A nanobody against the NTF2-related export protein of Rhipicephalus

The nanobody covered a largely helical surface of the NTF2-related export protein from the tick Rhipicephalus, together with adjoining strands and loops. Every structure here was modelled, so each effect on binding should be read as a prediction and not a measurement.

Target sequence: MAGLRGPDARFHQQADQATKAGEDFARLFYDTLEKRRHLLGNFFLDTANLVWNGNPYCTKEAIGRFYESLPACQTDVICADAQPFRGEFVQGQTAIHVVVAGQIKFSGKRWVPYTESFVLTAQDNVWKIAVDTFRFQEPAPM

Starting nanobody: QVQLVESGGGLVQPGRSLRLSCAASGYTLGRITDAWYRQAPGKQRELVASIILGEIKEYADSVKGRFTISRDNGKNTVYLQMNSLKPEDTAVYYCNVKYTDYWGQGTQVTVSS

Residues are numbered sequentially along each chain, without an antibody numbering scheme. All substitutions were in the nanobody, and each design was built on the current lead, initially the starting sequence.

The first design combined L53->R and I56->V in CDR2 with Y102->N in CDR3, and predicted affinity fell sharply. L53 had rested against target L28, F43 and V126, and I56 against target L39 and N42, while Y102 only grazed the target. The variant could not be placed reliably. A charge among nonpolar side chains was a plausible cause, although the three substitutions were not separated.

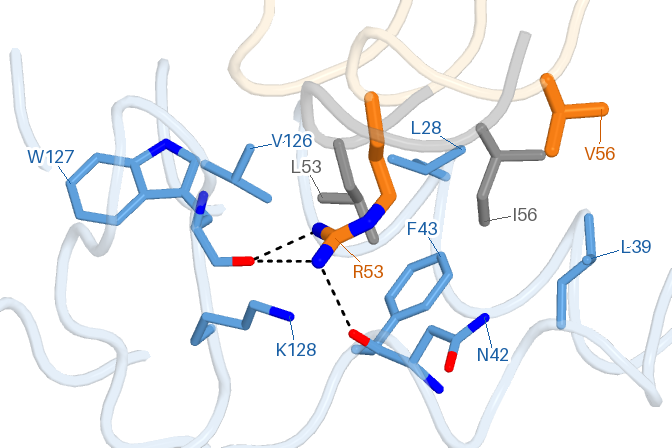
L53->R and I56->V are shown near target L28, L39, N42 and F43, with old side chains gray, new ones orange and target residues blue. Only one of the repeated predictions is pictured each time, with dashes for its possible hydrogen bonds; only those that persist from model to model count as bonds in the text.

G30->P in CDR1, paired with D101->S in CDR3, gave a predicted loss. Where glycine had hardly reached the target, proline met its T94, A122, N125, V126 and W127, with a backbone hydrogen bond to W127. However, the neighboring binder residues T28 and R31 lost contacts with target N125, suggesting that the loop had resettled. Position 101 made no lasting contact in either form.

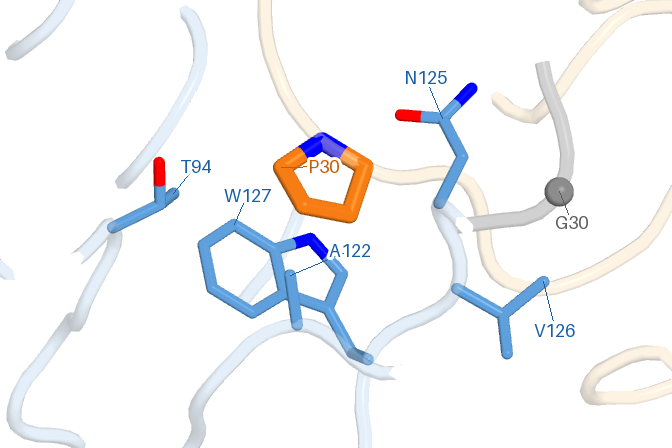
G30->P is shown near target A122, N125 and W127, with the old binder laid onto the new pose.

With E55->D alone in CDR2, predicted binding was greatly reduced. The glutamate had formed a salt bridge with target K128, whereas aspartate held no stable contact. It kept the charge but was one methylene shorter, apparently too short in this setting.

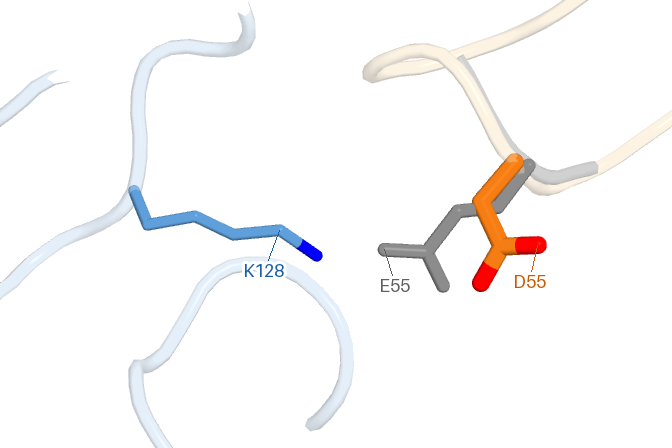
E55->D is shown with target K128.

A design carrying L29->Y and G30->P in CDR1 and L53->M in CDR2 scored above the starting sequence and became the current lead. L29 had only brushed target N125, but tyrosine lay against target Q17, A18, T94, I96 and W127. P30 again hydrogen-bonded through its backbone to target W127. M53 kept the contacts with target L28 and F43, reached F25 and W127, and formed a backbone hydrogen bond with W127, while binder R31 lost its own. A broad ring and a flexible nonpolar chain seemed suited to this hydrophobic patch, but no single substitution could be credited.

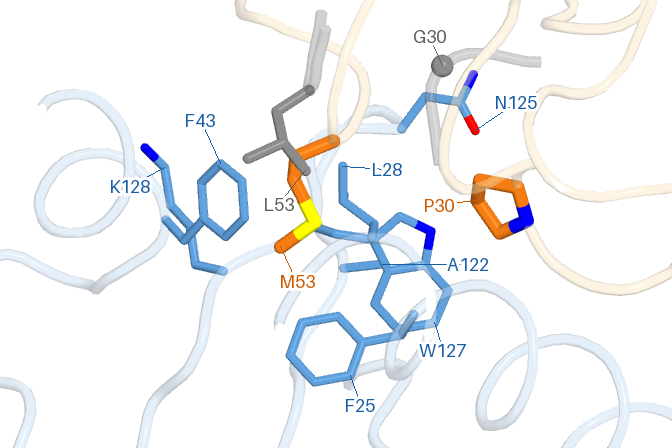
L53->M and G30->P are shown among target F25, L28, F43, N125 and W127.

Predicted binding was essentially unchanged by E58->M in CDR2. A salt bridge with target R36 gave way to packing against R36 and L39. Nonpolar contact may have compensated for the lost ion pair, and the current lead kept its glutamate.

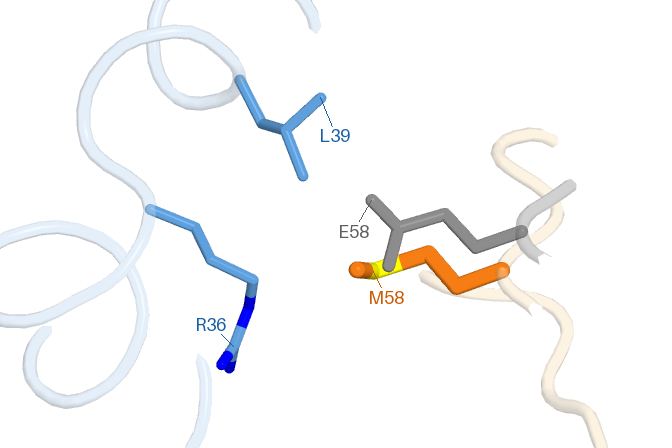
E58->M is shown beside target R36 and L39.

When I32->L in CDR1 was combined with K98->L in CDR3, predicted affinity decreased. I32 had fitted against target D24, F25, L28 and W127. Leucine, which branches farther from the backbone, gained A21 but lost L28, and binder Y99 lost its backbone hydrogen bond to target R27. L98 removed a positive charge near target R36 and made no lasting contact. The altered fit at 32 was the likelier cause, though it was not isolated.

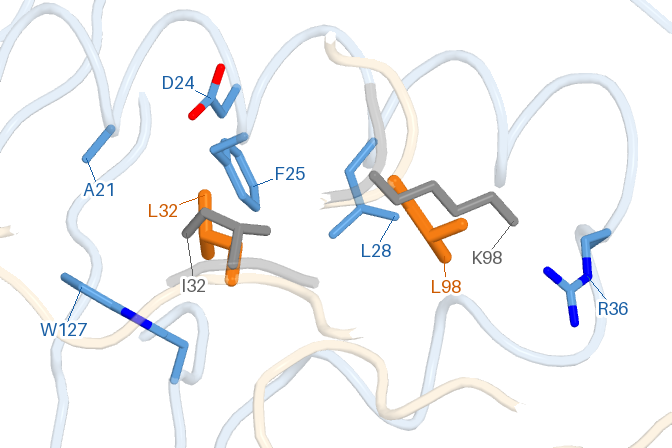
I32->L and K98->L are shown with target A21, D24, F25, L28, R36 and W127.

The pair Y29->K and Y102->T brought a large predicted loss. Of the tyrosine's partners on the target, K29 kept only Q17, leaving A18, T94, I96 and W127. T102 gave up a hydrogen bond to target K20. A slender, charged chain was probably a poor replacement for the ring at 29, although either substitution could have contributed.

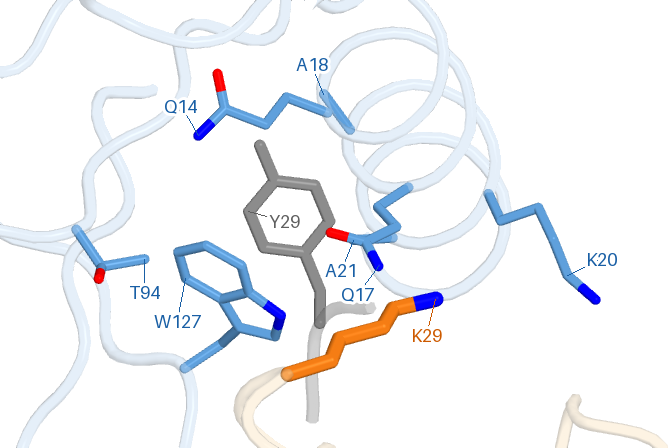
Y29->K is shown near target Q17, A18, T94 and W127.

T28->A in CDR1 scored about level with the current lead and was not retained. Alanine still touched target Q17 and added a hydrogen bond from its backbone, which suggested that the threonine side chain was dispensable.

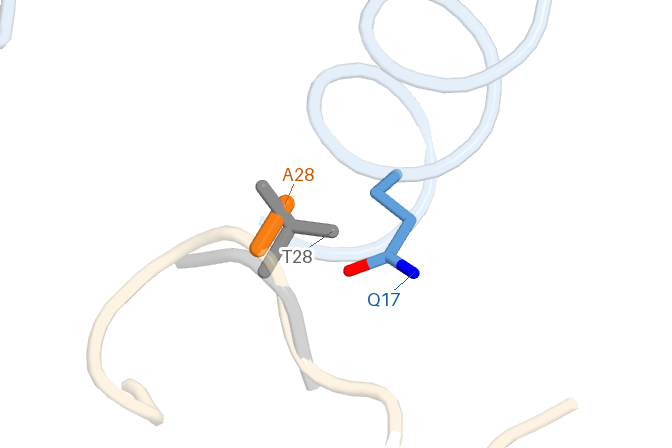
T28->A is shown beside target Q17.

Predicted affinity fell steeply with I32->D, E55->R and Y99->P together, and no dependable binding arrangement emerged. I32 had occupied a mostly nonpolar site beside target D24, where aspartate could be repelled and costly to bury. Arginine reversed the charge facing target K128. Proline removed a ring that had lain along target R27, L28 and D31 and hydrogen-bonded to D31. Any of these might have been enough.

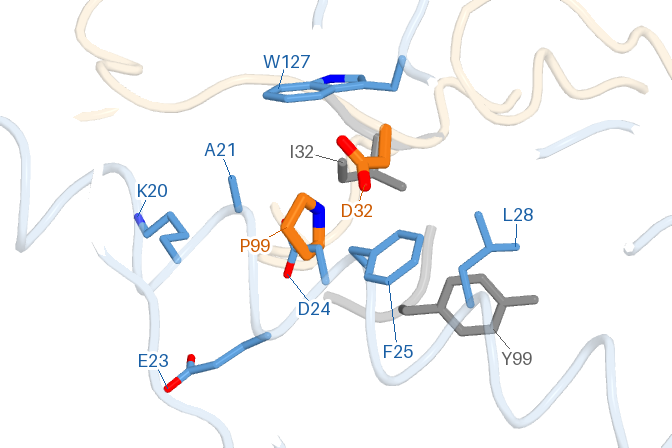
Y99->P and I32->D are shown near target D24, F25, L28 and W127, with the variant laid onto the earlier design's pose.

T100->N in CDR3 reduced predicted binding. The threonine had been in slight contact with target D24, and asparagine leaned on target K20 instead. Elsewhere, hydrogen bonds from binder M53 to target W127 and from binder Y99 to target D31 disappeared, so the cost may have come from a shift in the wider interface.

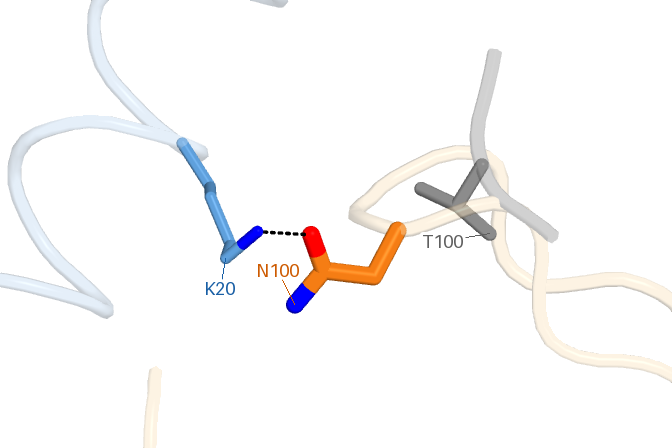
T100->N is shown near target K20, with the old binder laid onto the new pose.

E55->D and K98->L, now combined, produced a predicted gain, and both passed into the current lead. This time aspartate preserved the salt bridge with target K128, as well as contact with V126. The substitutions adopted earlier, including nearby M53, may have brought the shorter chain within reach. L98 had no persistent partner but presumably relieved repulsion from target R36. The share of each remained unknown.

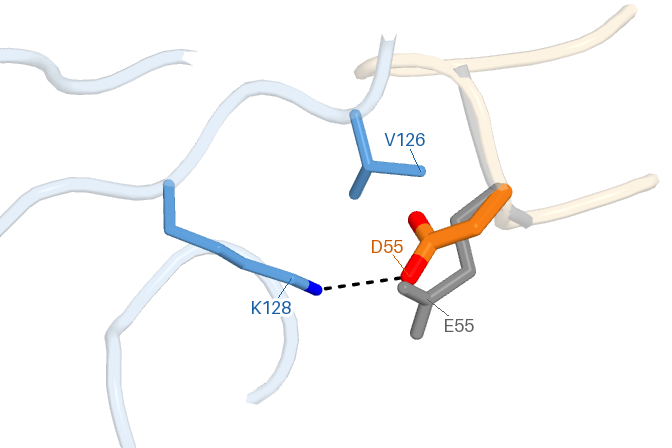
E55->D is shown with target V126 and K128.

With D101->S alone, predicted affinity rose, and this design became the current lead. Neither residue touched the target consistently, and binder V2 lost a contact with target K20 gained in the preceding design. The contacts did not explain the improvement.

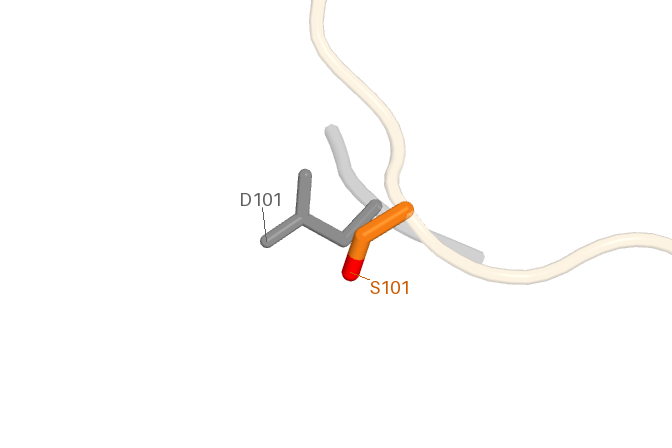
D101->S is shown, with no target residue close enough to be drawn.

Y99->S scored far below the current lead. The tyrosine's packing along target R27, L28 and D31 and its hydrogen bond to D31 were replaced by a hydrogen bond to target D24. Serine retained a hydroxyl, but it apparently could not stand in for the ring's reach and surface.

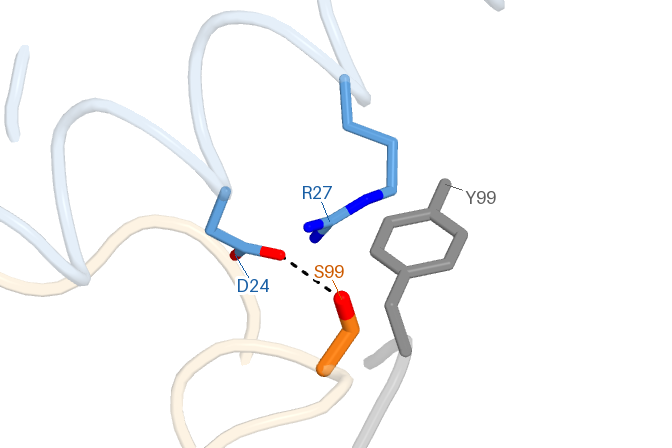
Y99->S is shown near target D24 and R27, with the old binder laid onto the new pose.

Predicted affinity decreased with Y29->F and R31->L in CDR1. Phenylalanine kept most of the tyrosine's partners but lost target Q14, which the current lead had reached. Position 31 only skimmed target W127 before and after. The tyrosine hydroxyl may have suited the polar rim of the site, but the loss of the arginine could also have mattered.

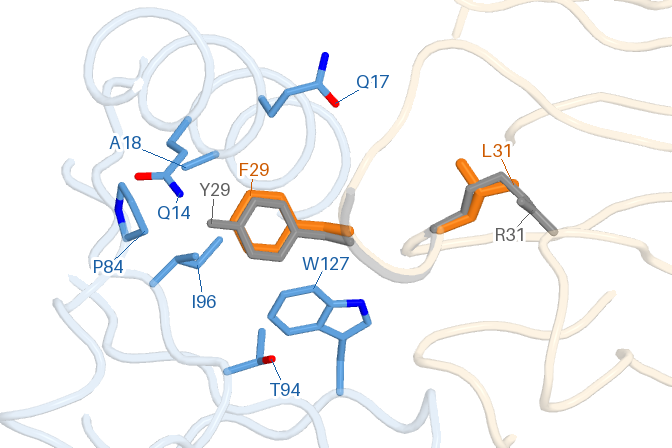
Y29->F and R31->L are shown near target Q14, Q17, I96 and W127.

A large predicted loss followed P30->R and T33->L in CDR1 with I56->V in CDR2, and the model found no convincing placement. P30 had nestled against target N125 and W127, T33 against target L28, and I56 against target N42 and F43. Larger side chains may have crowded the first two sites, while valine offered less surface at the third. Their separate effects were unresolved.

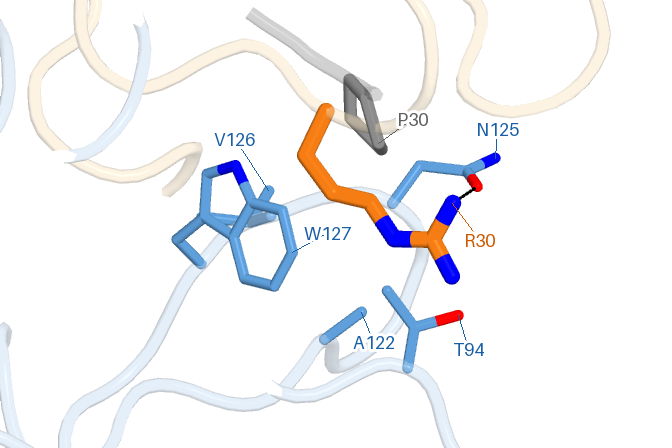
P30->R is shown near target A122, N125, V126 and W127.

The best design overall carried L29->Y, G30->P, L53->M, E55->D, K98->L and D101->S. It scored far above the starting nanobody, with a confidently predicted interface.

Final nanobody: QVQLVESGGGLVQPGRSLRLSCAASGYTYPRITDAWYRQAPGKQRELVASIIMGDIKEYADSVKGRFTISRDNGKNTVYLQMNSLKPEDTAVYYCNVLYTSYWGQGTQVTVSS

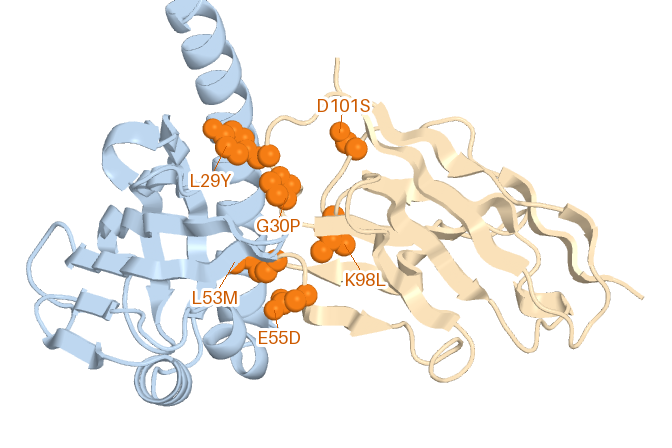
The whole final complex is shown with the target pale blue, the binder pale orange and the side chains that differ from the start as orange spheres.

The predictions favored a binder that covered the target's hydrophobic patch around F25, L28, F43 and W127. In the best design, binder I32, I52 and M53 supplied nonpolar side chains there, while the backbones of P30 and M53 hydrogen-bonded to target W127. Tyrosines flanked this center, with binder Y29 against target Q17, I96 and W127, and binder Y99 along target R27, L28 and D31. Target K128 was best met by an acid at binder position 55 that could reach it, which depended on the surrounding sequence. Serine was preferred to aspartate at 101 in the improved background, and positions 28 and 58 each tolerated a nonpolar replacement.

The changes to avoid were removing the ring at 99 and, less certainly because they came in combinations, placing charges at 29, 30, 32 or 53, or a positive charge at 55. Even conservative substitutions needed care, since the same one could accompany a predicted loss in one design and a predicted gain in another.